# Editing a minibinder against a DUF2267 domain-containing protein

The target was a DUF2267 domain-containing protein from Hyphomicrobiales.

Target sequence: MSHMSQTSFGDLNHAAQQAQQWVKELARDLRWSEPSACRLLRCVLHTLRDWLSEAEMADLSAQLPVLVRGMYFEGWKPSAAAHGRKKRDFVLSVRNSFGYDEDVDFDVAVNAVFMLLDRHISHGEIVQVRASMKKSLRQLWPAD

Starting binder sequence: MSSFSFSSSSRETLLEFLDDFEALLRAFRRDPRAAKLLKRTLGKSNGRGFKPSSEDVKRYAEDGEEFVEAFREYLKKR

Here is the predicted structure of the unmutated complex.
Amino acid sequence: MSHMSQTSFGDLNHAAQQAQQWVKELARDLRWSEPSACRLLRCVLHTLRDWLSEAEMADLSAQLPVLVRGMYFEGWKPSAAAHGRKKRDFVLSVRNSFGYDEDVDFDVAVNAVFMLLDRHISHGEIVQVRASMKKSLRQLWPAD
Amino acid sequence: MSSFSFSSSSRETLLEFLDDFEALLRAFRRDPRAAKLLKRTLGKSNGRGFKPSSEDVKRYAEDGEEFVEAFREYLKKR
């Protein structure tokens, strides 16, 4: 009988269901297609990842389903420059990554992703991540 | 009779997730900075003060590669 030391990826159905749940939930909330919701999720996760310290970036990743964690880390490069000053800057960065679409309200779209995160990530981790961000960025997270 | 199969959009997004995960595993093997991050992620996700070793990181990467291979076969059959 084989043993995994300290990690497990679970069965294939579970991993697929978790990733699909996140995308379908977001698509439903926005009334978007799944591919568009998936693209938005990637853009928001990448922006958030890049605006956190390496320690907080890693700690947040521990709360993500395995396939979402892969999306979160895709394309990551160490960065020396601090990002993020204001909520508006965050939203504009997401818009620039996602691409222009006159039918998209990016304030609503970004909020939907942070609502999704709030539903799936532990309250303790959200408090920690939120506290590590600049005051003007804490508004990205839903109120307690 | 099975009514379950992935729609084309669901299959497409799952394949994107899988490609991203595979790229992550390659980064963990090739980049010491990425390996350090994985150690922190593994320690945090397991709780109870778990401190992963270099061997734990290697095993995670090996198990992840097996997972990717199995998942690709799973999707071919759907």

All structures and binding effects described here were predicted by computation, and none was measured.

## Round 1: L to N at position 14

Changing L to N at position 14, in the binder's first helix, sent computed binding sharply down. The leucine had rested against target A16 and Q20, whereas the variant could not be placed reliably on the target. A polar amide was probably a poor substitute for this nonpolar packing. The starting design remained the parent.

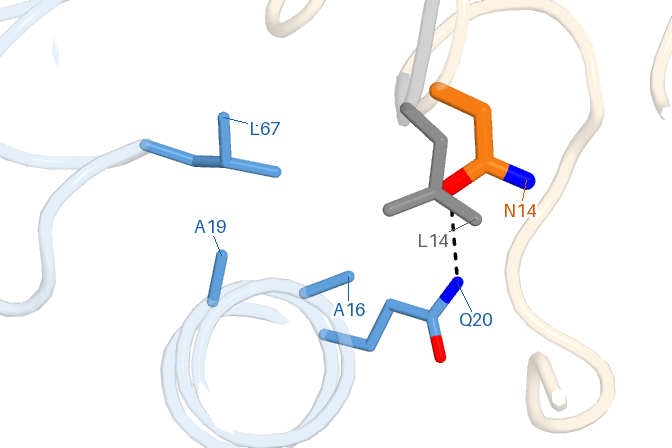
L to N at position 14 near target A16, A19, Q20 and L67, with the old side chain gray, the new one orange and target residues blue. In every panel, a dashed line is a polar contact in that particular model; the description keeps to bonds found in a majority of the models.

## Round 2: T to W at position 13

With T to W at position 13, also in helix 1, the design scored below the parent. Threonine had touched target C38. Tryptophan also reached target A19, Q20, V23 and E34, hydrogen bonding to the last, but binder T41, A70 and Y74 lost packing against target S61, L12 and N13, respectively. Fitting the large ring may have disturbed the wider interface, and threonine was retained.

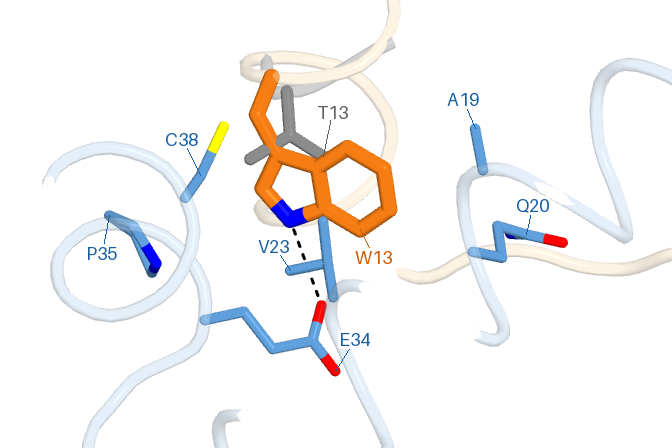
T to W at position 13, with target A19, Q20, V23, E34 and C38.

## Round 3: R to Y at position 59

Predicted affinity was far lower after the edit of R to Y at position 59, in helix 3. Neither side chain made a lasting contact with the target, so local contacts did not explain the result. The binder did shift, separating its F21 from target F9 and its R33 from target W76, and breaking the hydrogen bond from its R40 to the backbone of target A55. The edit was dropped.

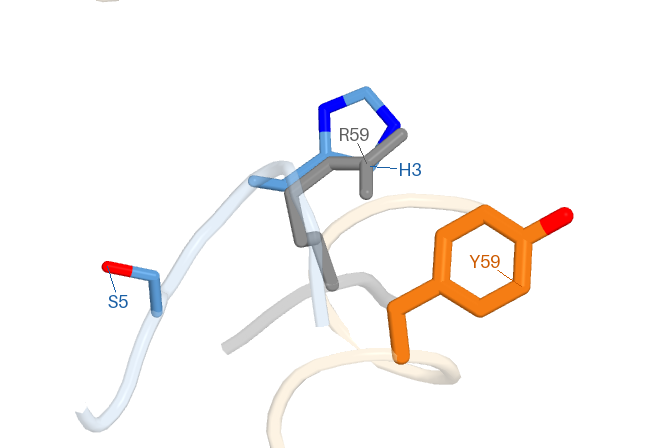
R to Y at position 59, with target H3 and S5.

## Round 4: L to H at position 24

The edit of L to H at position 24, in helix 1, was computed to be favorable. Leucine had met target F73, and histidine lay against both F73 and G70. Its flat ring may have suited the shallow surface beside the glycine. Elsewhere, binder F28 gained contact with target F73, and binder S9 and T13 with target E34, although binder E16 lost its salt bridge to target R42. This variant became the parent.

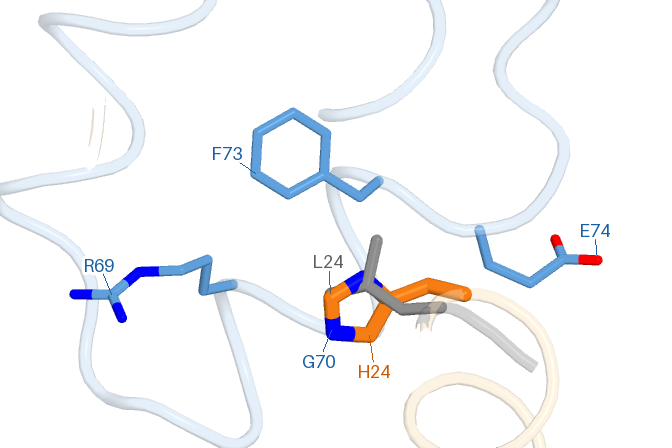
L to H at position 24, with target R69, G70, F73 and E74.

## Round 5: L to R at position 37

The variant with L to R at position 37, in helix 2, scored far below the parent. Leucine had nestled against target E54, M57 and W76, but with arginine no dependable binding arrangement emerged. Despite the nearby glutamate, a charge was probably hard to accommodate against methionine and tryptophan. Leucine stayed.

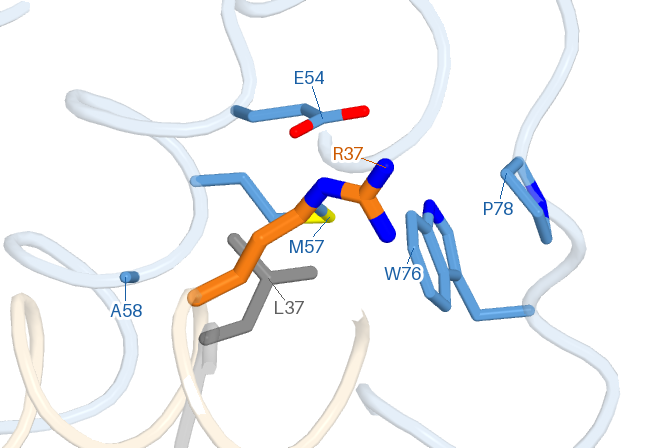
L to R at position 37, overlaid on the parent's pose, with target E54, M57, A58, W76 and P78.

## Round 6: Y to E at position 74

Computed binding was essentially unchanged by Y to E at position 74, in helix 3. Tyrosine had touched target M1 and hydrogen bonded to N13, while glutamate lay against target F9 instead. Tolerance of so different a side chain suggested that the tyrosine's contacts were dispensable. The parent was kept.

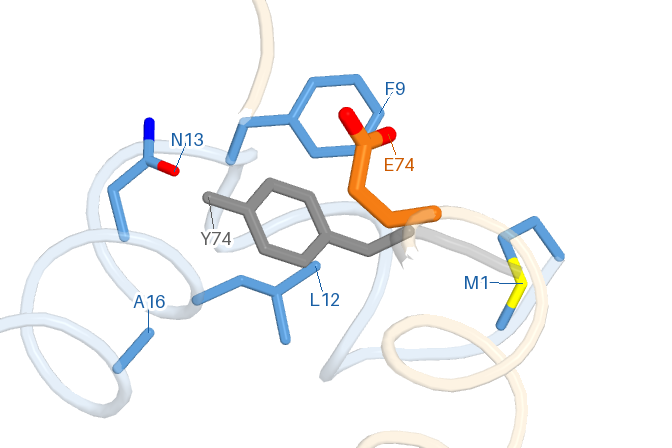
Y to E at position 74, with target M1, F9, L12, N13 and A16.

## Round 7: Y to L at position 60

Changing Y to L at position 60, in helix 3, was computed to be strongly unfavorable. Both side chains leaned on target F9. Binder A34 lost contact with target W76 and binder Y74 gained contact with target L12, but these modest differences did not account for so large a drop. The edit was discarded.

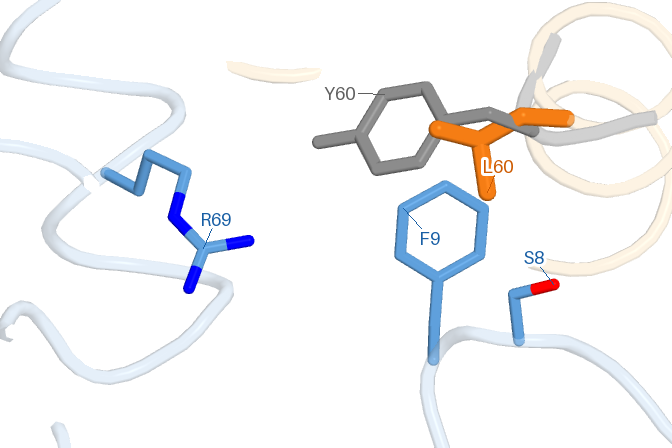
Y to L at position 60, with target S8, F9 and R69.

## Round 8: F to W at position 17

Predicted affinity was lower with F to W at position 17, in helix 1. Phenylalanine had occupied a hydrophobic pocket formed by target A19, V23, C38, L67, V68 and M71. Tryptophan kept these partners and added L41, but binder S9 and T13 lost their packing against target E34, and binder S10 lost its hydrogen bond to target K24. The larger ring may have displaced the start of the helix. Phenylalanine was retained.

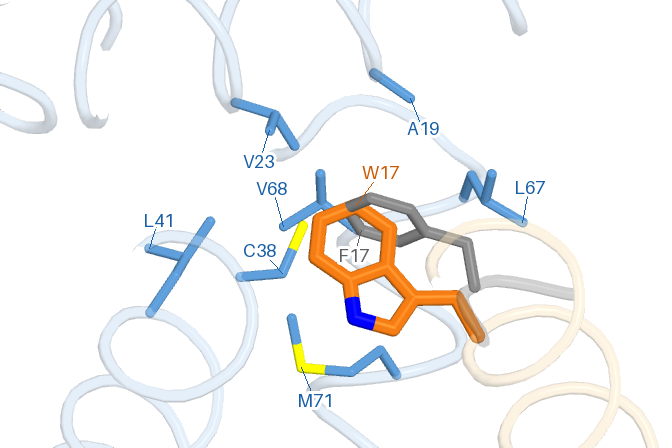
F to W at position 17, with target A19, V23, C38, L41, L67, V68 and M71.

## Round 9: Y to A at position 60

With Y to A at position 60, the design scored about level with the parent and was not adopted. Alanine gave up the contact with target F9 and found no lasting replacement, while contacts elsewhere were both gained and lost. The aromatic ring therefore appeared unnecessary, and the penalty in round 7 probably arose from something particular to leucine, perhaps its branched shape.

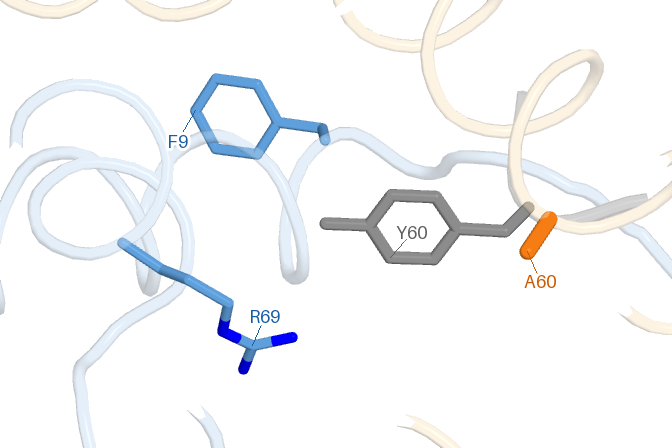
Y to A at position 60, with target F9 and R69.

## Round 10: Y to M at position 74

The edit of Y to M at position 74 left predicted affinity about the same. Methionine settled against target L12 in place of tyrosine's contacts with target M1 and N13. As with glutamate, losing the hydrogen bond carried no evident net cost, suggesting a permissive position. The parent stayed as it was.

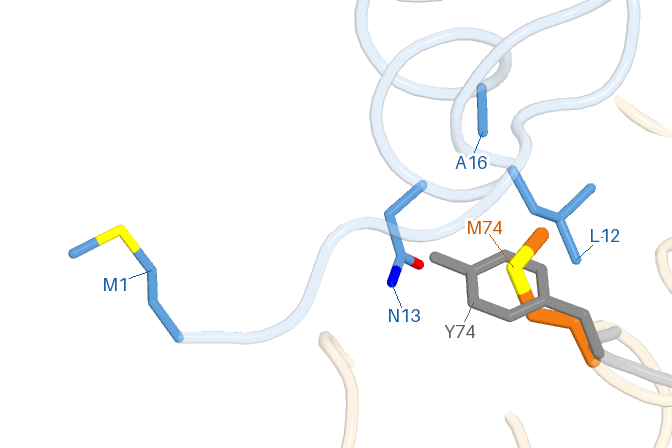
Y to M at position 74, with target M1, L12, N13 and A16.

## Round 11: A to S at position 34

Changing A to S at position 34, in helix 2, was computed to be roughly neutral. Alanine had sat against target W76, which serine only grazed. That small contact apparently contributed little, and the added hydroxyl found no hydrogen bond with the target. The edit was not carried forward.

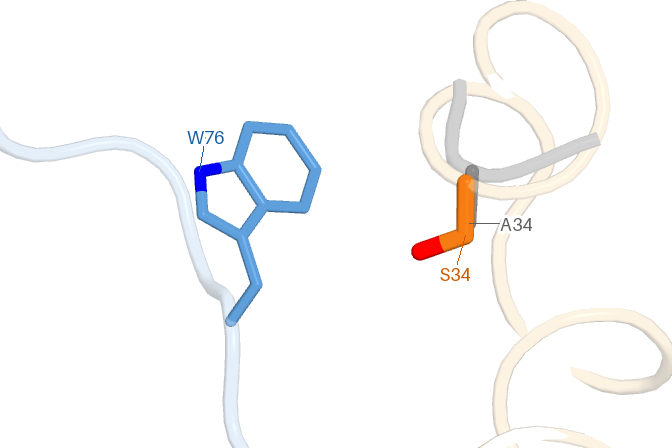
A to S at position 34, with target W76.

## Round 12: D to A at position 20

Computed binding went up with D to A at position 20, in helix 1. Aspartate had formed a salt bridge with target R42, but it also sat close to the negative charge of target E74. Alanine preserved the packing against target M71 and E74 without either charge interaction. Relief from repulsion, and from the cost of stripping water from a carboxylate, plausibly outweighed the lost bridge.

Among other adjustments, binder F28 gained contact with target W76 as binder A34 lost it. This variant, carrying both H24 and A20, became the parent.

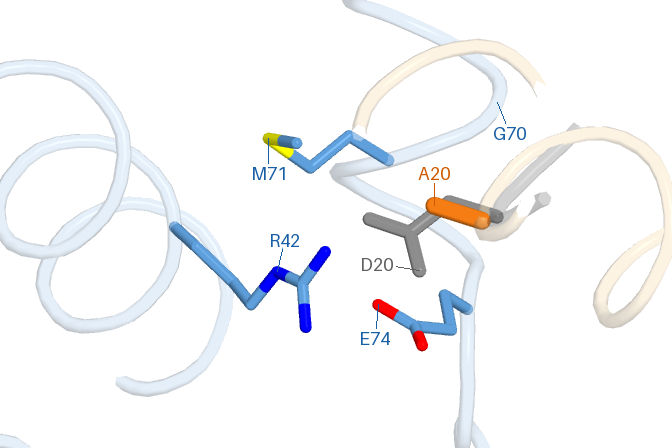
D to A at position 20, with target R42, G70, M71 and E74.

## Round 13: L to A at position 14

The variant with L to A at position 14 scored below the parent. Alanine did not maintain leucine's contacts with target A16 and Q20, and farther away binder F28 parted from target F73 and W76. Together with the asparagine result, this suggested that the position needed both nonpolar character and enough length to reach the target. Leucine was kept.

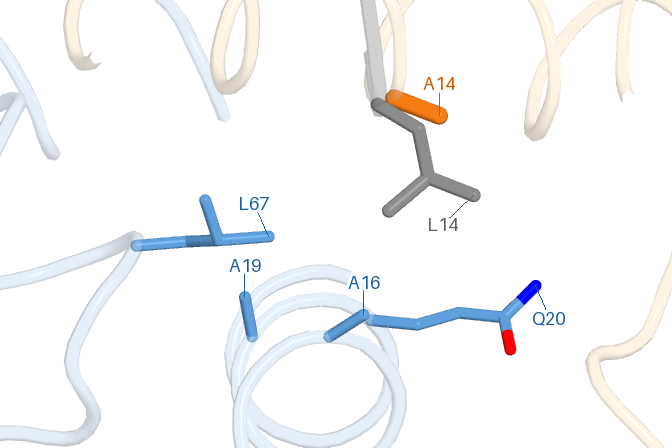
L to A at position 14, with target A16, A19, Q20 and L67.

## Round 14: F to L at position 21

Predicted affinity held about steady after F to L at position 21, in helix 1. Phenylalanine had contacted target F9, V66 and G70, and leucine retained F9 and G70. A smaller hydrophobic side chain seemed sufficient here, but it offered no clear gain and the parent was unchanged.

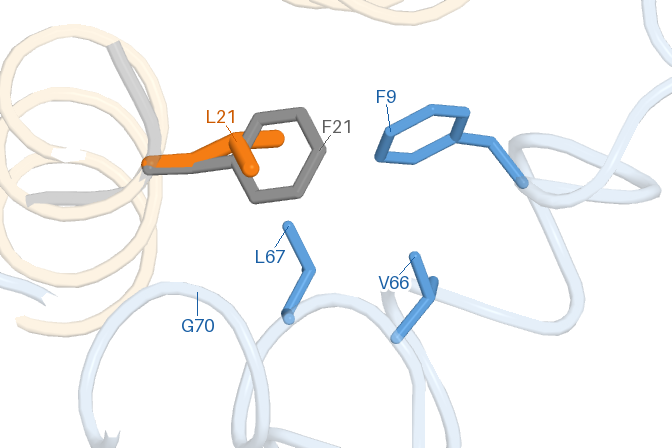
F to L at position 21, with target F9, V66, L67 and G70.

## Round 15: E to R at position 12

The charge reversal of E to R at position 12, in helix 1, made little difference to computed binding. Both side chains rested against target P35, and neither formed a salt bridge with the target. The sign of the charge appeared unimportant here, and glutamate remained.

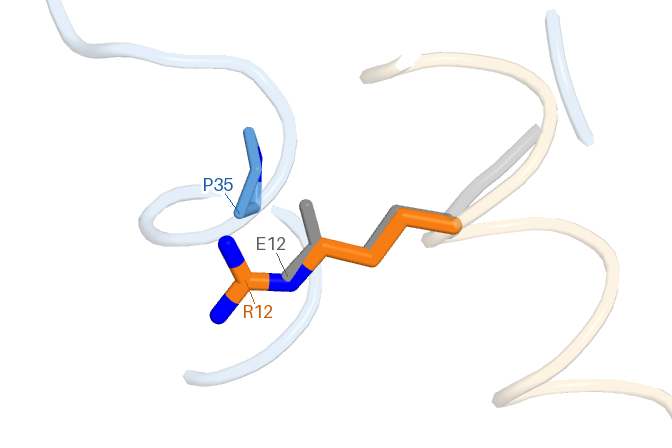
E to R at position 12, with target P35.

## Round 16: R to H at position 40

Computed binding went down with R to H at position 40, in helix 2. Arginine had formed a salt bridge with target D59 and a hydrogen bond to the backbone of target A55. Histidine kept the packing against target A55 and A58, but its only polar contact was a hydrogen bond to D59. Shorter and mostly uncharged, it probably could not replace arginine's reach and charge. The edit was set aside.

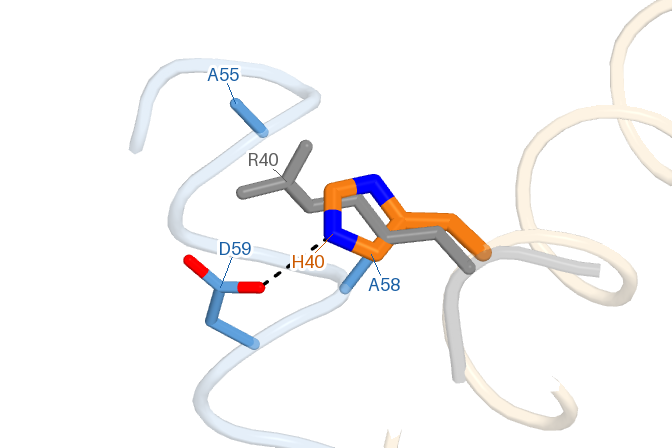
R to H at position 40, with target A55, A58 and D59.

## The resulting design

The best design came from round 12 and combined L to H at position 24 with D to A at position 20. It scored far above the starting design, and its interface was predicted with confidence.

Final binder sequence: MSSFSFSSSSRETLLEFLDAFEAHLRAFRRDPRAAKLLKRTLGKSNGRGFKPSSEDVKRYAEDGEEFVEAFREYLKKR

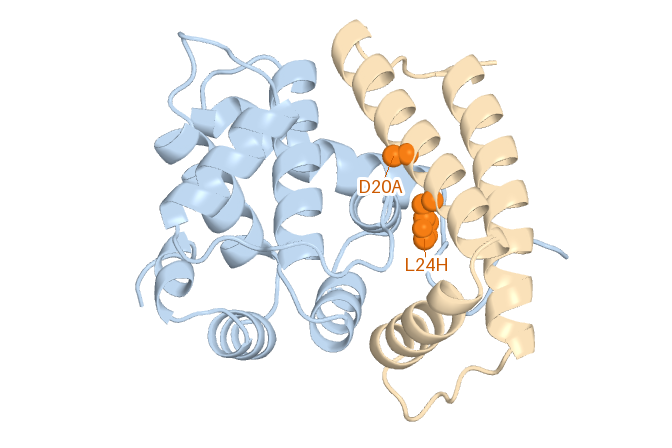
The final complex, with the target pale blue, the binder pale orange and the edited binder side chains A20 and H24 as orange spheres.

## What this target wants from a binder

The predictions favored well-fitted hydrophobic side chains on the binder's first two helices: leucine at position 14 against target A16 and Q20, phenylalanine at 17 in the pocket around target V23, V68 and M71, and leucine at 37 against target M57 and W76. Around these, they favored a small, uncharged residue at position 20 beside target E74, histidine at 24 over target G70 and F73, and arginine at 40 to pair with target D59. Binder F67 and F71 covered the patch around target L12 and L67, but their importance was not tested.

Computed binding tolerated the edits tried at binder positions 12, 21, 34 and 74, as well as alanine at 60. The predictions argued against tryptophan at 13 or 17 despite its added contacts, a short or polar residue at 14, a positive charge at 37, and histidine at 40. They also strongly disfavored tyrosine at 59 and leucine at 60, showing that a position with little or no direct contact was not necessarily safe to edit.